Q: The target is a bacterial YwqK family antitoxin from a toxin-antitoxin system: MGAEEFGGDGVHVERHRDGSVRARGPVLDGKPEGYWEWFRLDGTKLRSGHFTDGEPVGEWATYDRQGRLYKTTQR

The starting antibody Fv, with heavy (HC) and light (LC) chains each numbered sequentially, is: VH: QITLKESGPTLVKPTQTLTLTCTVSGFSVSKYSVHWIRQPPGKALEWLGVILLKGGKVYNAAFMSRLTITKDNSKNQVVLTMNNMDPVDTATYYCARLRVLFSALDYWGQGTLVTVSS VL: DIQMTQSPSSLSASVGDRVTITCKASQDIAADLAWYQQKPGKAPKLLIYDAEYLNTGVPDRFSGSGYGTDFTFTISSLQPEDIATYFCQQDDGDPYTFGQGTKLEIK

In silico complex, binder last:
Amino acid sequence: MGAEEFGGDGVHVERHRDGSVRARGPVLDGKPEGYWEWFRLDGTKLRSGHFTDGEPVGEWATYDRQGRLYKTTQR
Amino acid sequence: QITLKESGPTLVKPTQTLTLTCTVSGFSVSKYSVHWIRQPPGKALEWLGVILLKGGKVYNAAFMSRLTITKDNSKNQVVLTMNNMDPVDTATYYCARLRVLFSALDYWGQGTLVTVSS
Amino acid sequence: DIQMTQSPSSLSASVGDRVTITCKASQDIAADLAWYQQKPGKAPKLLIYDAEYLNTGVPDRFSGSGYGTDFTFTISSLQPEDIATYFCQQDDGDPYTFGQGTKLEIK
């Protein structure tokens, strides 16, 4: 699964070894774009934030294993 | 398939300017950022900086007065320029690729040792 | 800058042993931690990202854990080819910073 390149535009999903969602979000012009989410193996949310033109921008959030906002970082 | 290679001088005299070129294959520098890192002999790795996909530059504040990073998308190359070299700048210099979906430098060049001495 | 402190600085162990290395960040970095292996004369190789996830092609004997400031790297059953120096690295704050490394040797 060396999916370092995205296919066409649209929503893309990267998966953990067990097939569960690791990360998902929009792709535009072969780069991450818009809102992306990351998930742990147990399905809990790990991280979320926005990309513009392949680069992280704005406020990024991480979450604890109970789904509560843990920390924010400005990018 | 994915490779990065640092090229440039291995010996530089104090006060001279160092220019190193990272040539990459198997991916495009228009889609992955390439970072510069150095490792003085026997010491920890030091992150130097990056040129972002859109051309913005982020430099480690400790080096930013002497450091310039540029890139040429058509040649698939990223160039490090560091002015006013000093013997303490002797190190192995690496270029490395950042994962698109965060958060680590997943491919590194072999590095080039740059010695700064009279 | 965020300081990354590794323990121990060096370690000797036998083939088959469980090896544990720790890394402590001077401030909360959530899960923004990677582990690298560096063999003599070679560039670092990424083993673990986001504190606990194996990079492609990395054997299952390697694992990572932690969240916040305290992180652990484990080799469950040491192999001869695991002789290397291991570094943690944070990418939560600018500049990215690395631990000073742990040199691992076989007894």

A: Every structure and effect on binding here is a computed best guess, not a measurement.

Q: What happens with LC E52→R and LC L54→F together?

A: Predicted affinity falls. Beforehand, LC E52 forms a salt bridge with target R65, and LC L54 rests against target R17. The variant cannot be placed reliably, so its contacts are unknown. Arginine facing arginine could repel, but either mutation may be responsible.

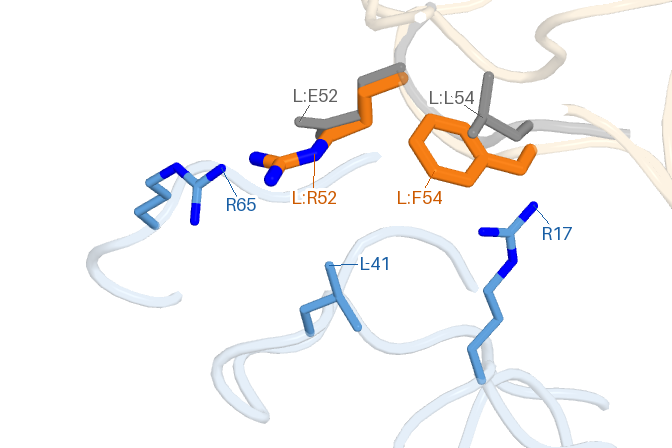
LC E52→R and LC L54→F near target R17, L41 and R65, with old side chains gray, new ones orange and target residues blue. Only one of the repeated predictions is pictured each time, with dashes for its possible hydrogen bonds; the discussion ignores those that don't recur across predictions.

Q: How about HC L53→D with LC D50→Y?

A: This pair is expected to hurt, and its pose is uncertain. Originally, HC L53 lies against target G54 and E55, while LC D50 pairs with target R47. Placing an acid beside target E55 and removing a salt bridge are both plausible costs.

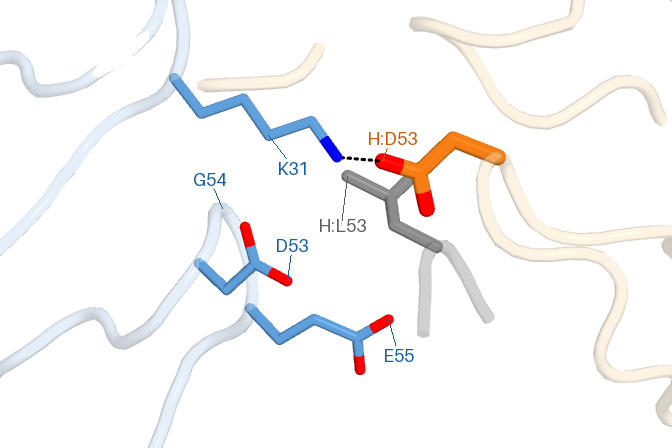
HC L53→D beside target K31, D53, G54 and E55.

Q: What does HC L52→V do?

A: Predicted affinity stays about level. Leucine only grazes target E55, and valine sits more snugly against it without evident benefit. The starting design remains the current lead.

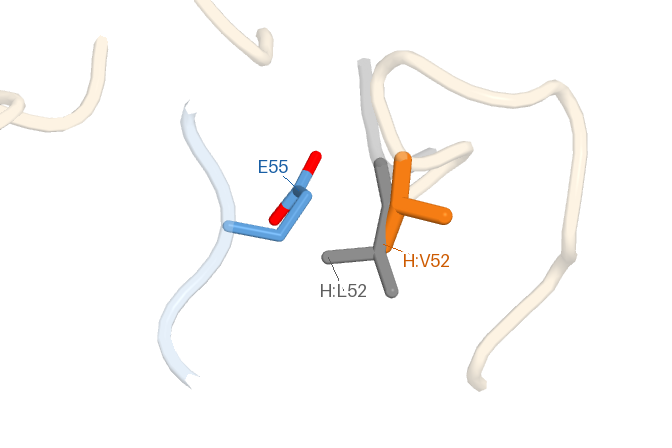
HC L52→V next to target E55.

Q: And HC S30→Q?

A: Little change is expected. Both side chains only brush target K31, so the longer glutamine finds no new partner and is not kept.

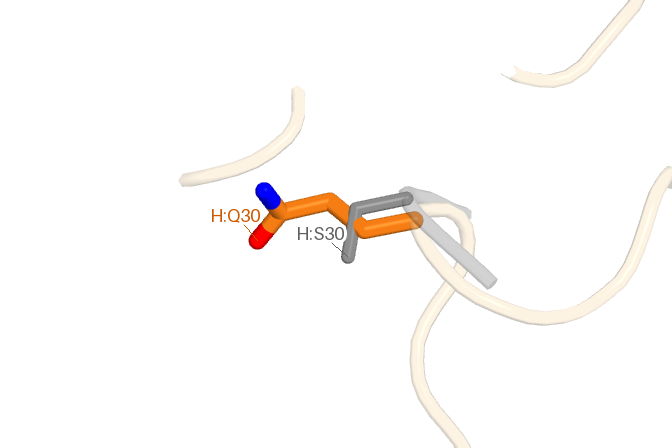
HC S30→Q, with no target residue near enough to draw.

Q: What about HC L53→I plus LC D92→Y?

A: Predicted affinity falls. The pair reshapes the side chain against target G54 and E55 and removes the acid that pairs with target K71. With no dependable pose for the variant, the cause stays open.

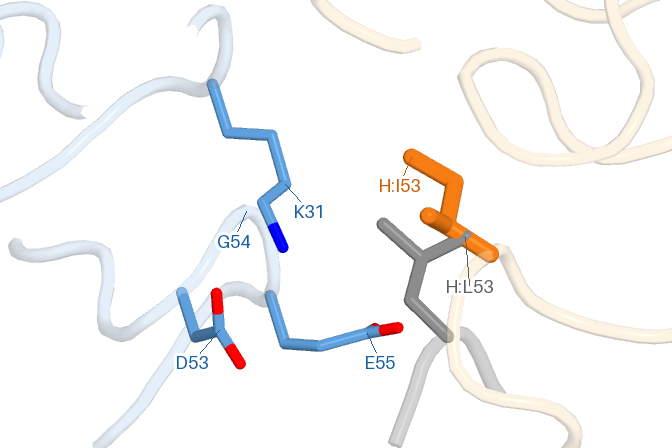
HC L53→I beside target K31, D53, G54 and E55.

Q: How does HC S103→F fare?

A: Predicted affinity rises sharply, and this becomes the current lead. The small serine in CDR-H3 hardly reaches target R47, whereas phenylalanine lies against target R47, P56 and W60. Its ring probably fills unused space, since proline, tryptophan and the flat face of arginine all suit aromatic packing.

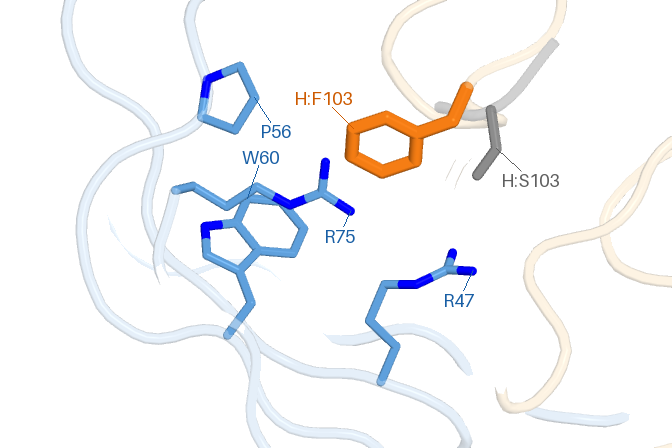
HC S103→F among target R47, P56, W60 and R75.

Q: On that background, what does LC D50→R do?

A: It is expected to hurt badly. In the current lead, this CDR-L2 aspartate forms salt bridges with target R22 and R47. Arginine loses both and puts positive charge beside target R47, which also loses its contact with HC F103. The charge reversal is the likely cause.

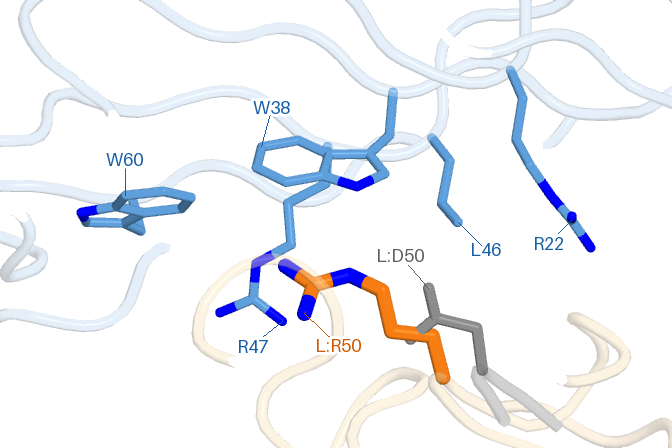
LC D50→R among target R22, W38, L46, R47 and W60.

Q: What about HC F103→H?

A: Predicted affinity is about unchanged. Histidine keeps the contact with target R47 but gives up those with P56 and W60. That suggests a ring against target R47 matters more than the wider hydrophobic contact. Phenylalanine stays.

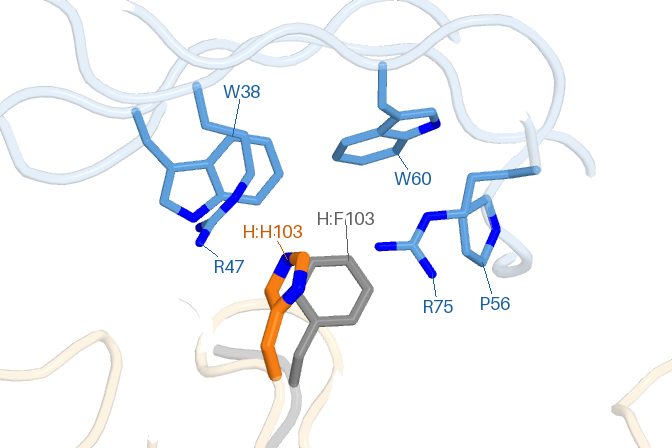
HC F103→H among target W38, R47, P56, W60 and R75.

Q: And LC A30→K?

A: Predicted affinity falls. This CDR-L1 alanine nestles against target T62, Y70 and K71. Lysine keeps those contacts and adds a hydrogen bond to target T73, but LC D92 loses its salt bridge to target K71, LC Y67 its hydrogen bond to the target Y63 backbone, and HC F103 its contact with target R47. The long, positive side chain seems to disturb more than it adds.

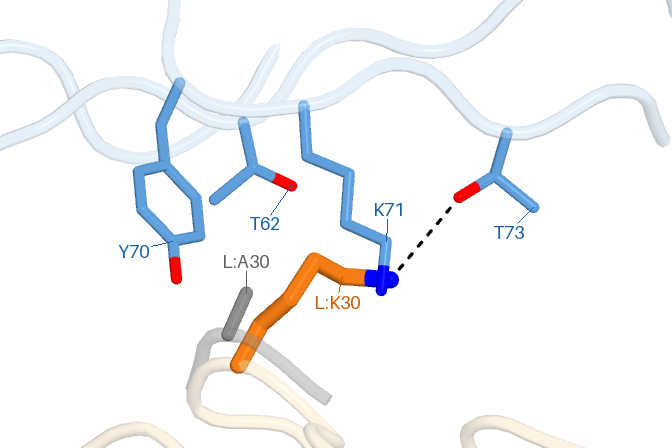
LC A30→K near target T62, Y70, K71 and T73.

Q: What comes of LC D92→V?

A: The expected effect is neutral, and the current lead stands. Valine in this CDR-L3 position loses the salt bridge to target K71 and merely skims target R75. However, LC D28 picks up a salt bridge to the same lysine, which may compensate.

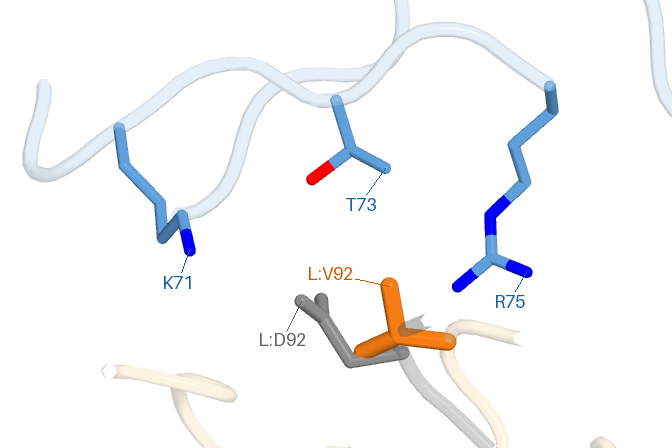
LC D92→V near target K71, T73 and R75.

Q: How about LC D32→Y?

A: It is expected to help, and joins HC F103 in the current lead. The CDR-L1 aspartate forms a salt bridge with target R47; tyrosine instead hydrogen-bonds to it and lies against target R47 and T62. LC D91 also gains a salt bridge to target R75. The added contacts plausibly outweigh the lost charge, especially with LC D50 still available to target R47.

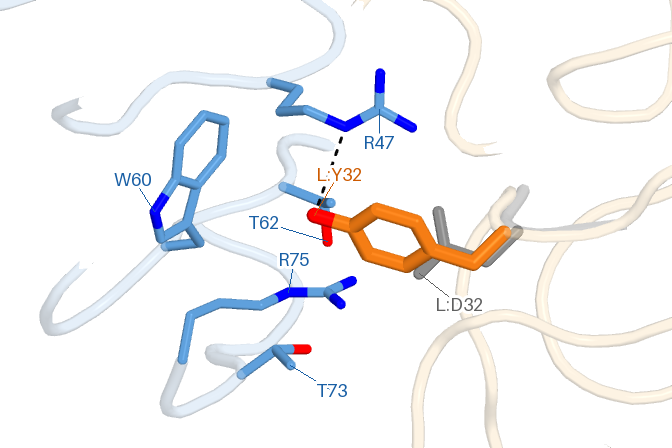
LC D32→Y among target R47, W60, T62, T73 and R75.

Q: What do HC F27→S and HC S30→R do together?

A: Predicted affinity hardly moves, and neither is kept. HC position 27 has no lasting target contact with either side chain, and HC position 30 still only grazes target K31.

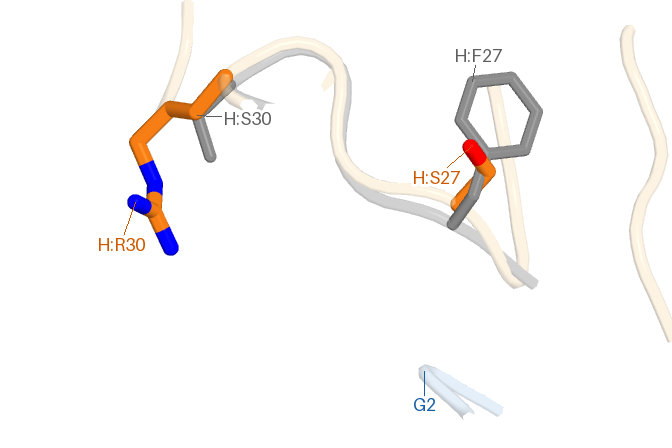
HC F27→S and HC S30→R, with target G2.

Q: And LC Y49→E?

A: Predicted affinity holds steady, so tyrosine stays. This framework residue leans on target R22, and glutamate keeps that contact while adding a salt bridge. Meanwhile, HC R99 loses its salt bridge to target E5 and comes near the like charge of target R22, perhaps cancelling any gain.

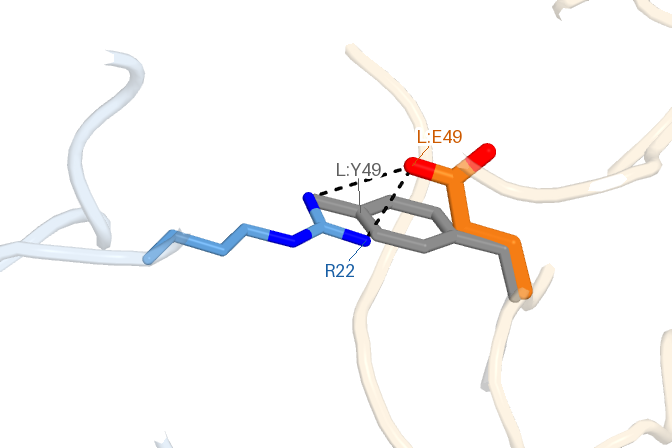
LC Y49→E beside target R22.

Q: What does LC D92→H do?

A: No real change is expected, and aspartate stays. Histidine replaces the salt bridge to target K71 with a hydrogen bond and keeps the one to target T73. Again LC D28 takes over the charge pairing with the lysine.

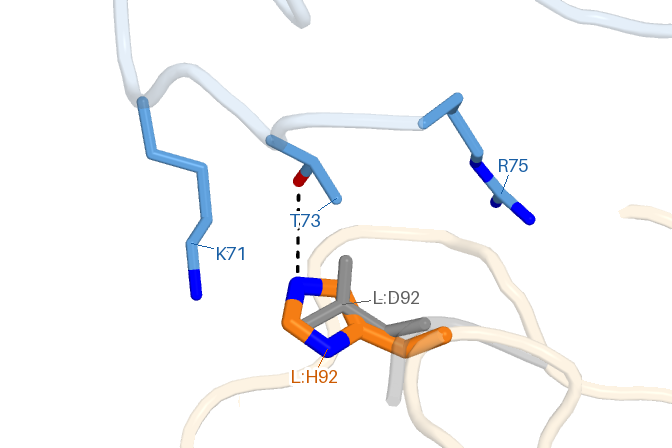
LC D92→H near target K71, T73 and R75.

Q: How about HC L53→F with LC L54→F?

A: The pair lowers predicted affinity. HC F53 still touches target K31, G54 and E55 and also reaches target D53, but loses the leucine's backbone hydrogen bond to target E55. LC F54 rests on target R17 as leucine does. The lost bond may matter, though neither mutation is seen alone.

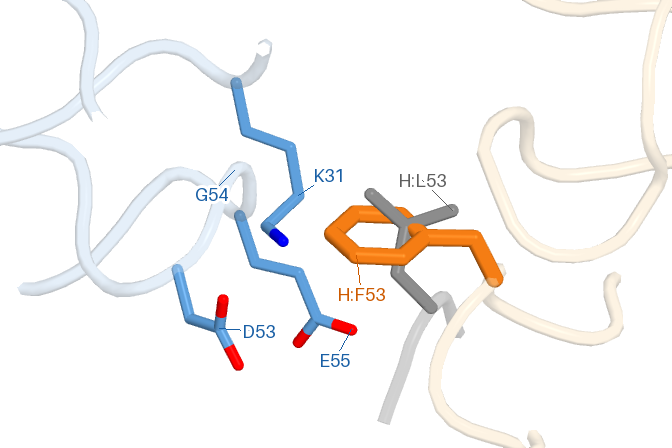
HC L53→F beside target K31, D53, G54 and E55.

Q: What happens with HC R99→Y and HC F102→K?

A: Predicted affinity rises, and both CDR-H3 mutations enter the current lead. HC R99 forms salt bridges with target E5 and E14; tyrosine instead lies against target F6 and E14 and hydrogen-bonds to the latter. HC F102 rests on target R22, which lysine scarcely reaches. A ring with a polar tip may suit the mixed aromatic and acidic patch, but the credit belongs to the pair.

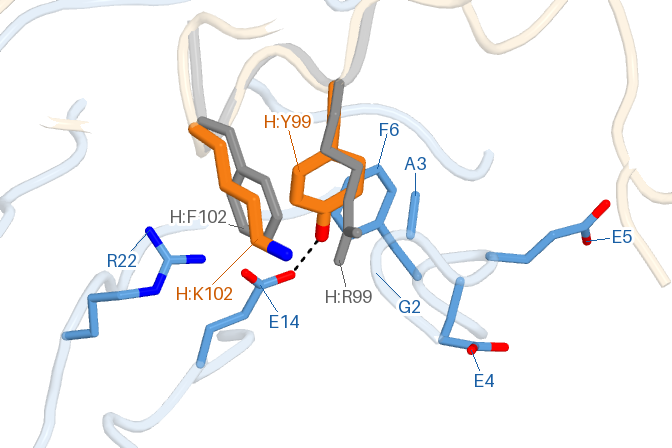
HC R99→Y and HC F102→K near target E4, E5, F6, E14 and R22.

Q: And HC R97→A?

A: This is expected to hurt. Neither side chain holds a steady target contact here, so direct contacts do not explain it. HC K31 and HC Y32 lose hydrogen bonds to the target backbone at D29 and E4, suggesting that the arginine helps position neighbouring CDR-H1.

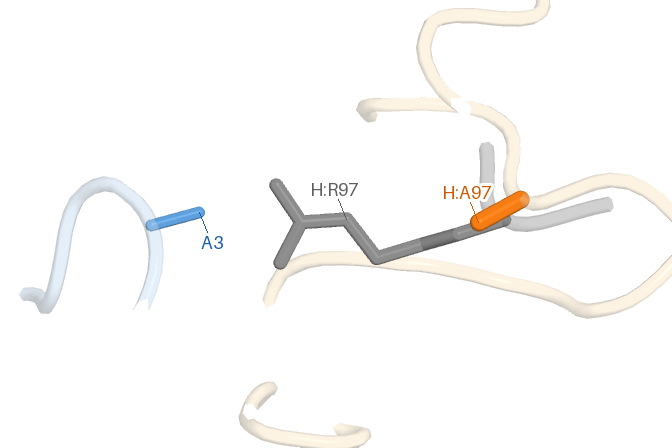
HC R97→A near target A3.

Q: What about LC D50→Q?

A: Predicted affinity falls steeply. Glutamine still touches target L46 and R47 but cannot make the aspartate's salt bridge to that arginine. Target R75 also loses its contacts with HC F103 and LC D91. Since a neutral replacement is very costly too, the negative charge itself probably matters.

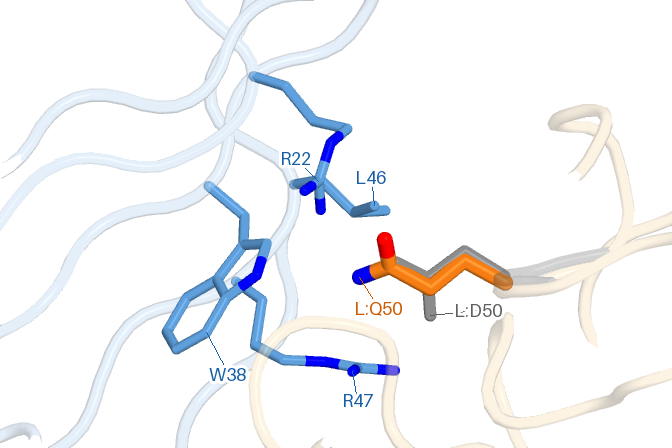
LC D50→Q among target R22, W38, L46 and R47.

Q: Which design comes out best overall?

A: The one carrying HC R99→Y, HC F102→K, HC S103→F and LC D32→Y. Its predicted affinity is far above that of the start, and its interface is modelled with confidence.

Its sequence is: VH: QITLKESGPTLVKPTQTLTLTCTVSGFSVSKYSVHWIRQPPGKALEWLGVILLKGGKVYNAAFMSRLTITKDNSKNQVVLTMNNMDPVDTATYYCARLYVLKFALDYWGQGTLVTVSS VL: DIQMTQSPSSLSASVGDRVTITCKASQDIAAYLAWYQQKPGKAPKLLIYDAEYLNTGVPDRFSGSGYGTDFTFTISSLQPEDIATYFCQQDDGDPYTFGQGTKLEIK

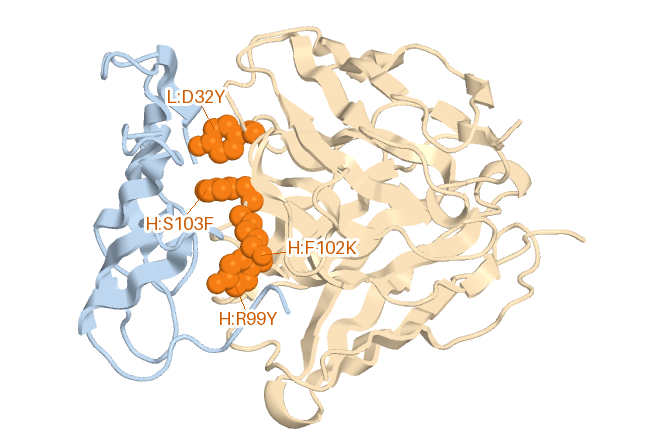
The whole final complex, with the target pale blue, the binder pale orange and side chains that differ from the start as orange spheres.

Q: So what does this target want from a binder?

A: The predictions favor surrounding target R47 with an acid and rings: aspartate at LC 50, tyrosine at LC 32, and phenylalanine or histidine at HC 103. They also favor HC Y99, against target F6 and E14, paired with HC K102. In the modelled interface, HC V100 and L101 supply hydrophobic contact to a patch including target W36, W38 and F51, while the acids LC E52, D60 and D91 meet target R65, R17 and R75, though no variant isolates those five binder residues.

The predictions argue against removing the charge at LC 50, replacing the small LC A30 with lysine, or trimming HC R97 to alanine. Leucine is the safer choice at HC 53 and LC 54, on evidence from paired mutations only. HC 30, HC 52, LC 49 and LC 92 tolerate the single mutations seen here, so an extra salt bridge or hydrogen bond does not by itself promise higher predicted affinity.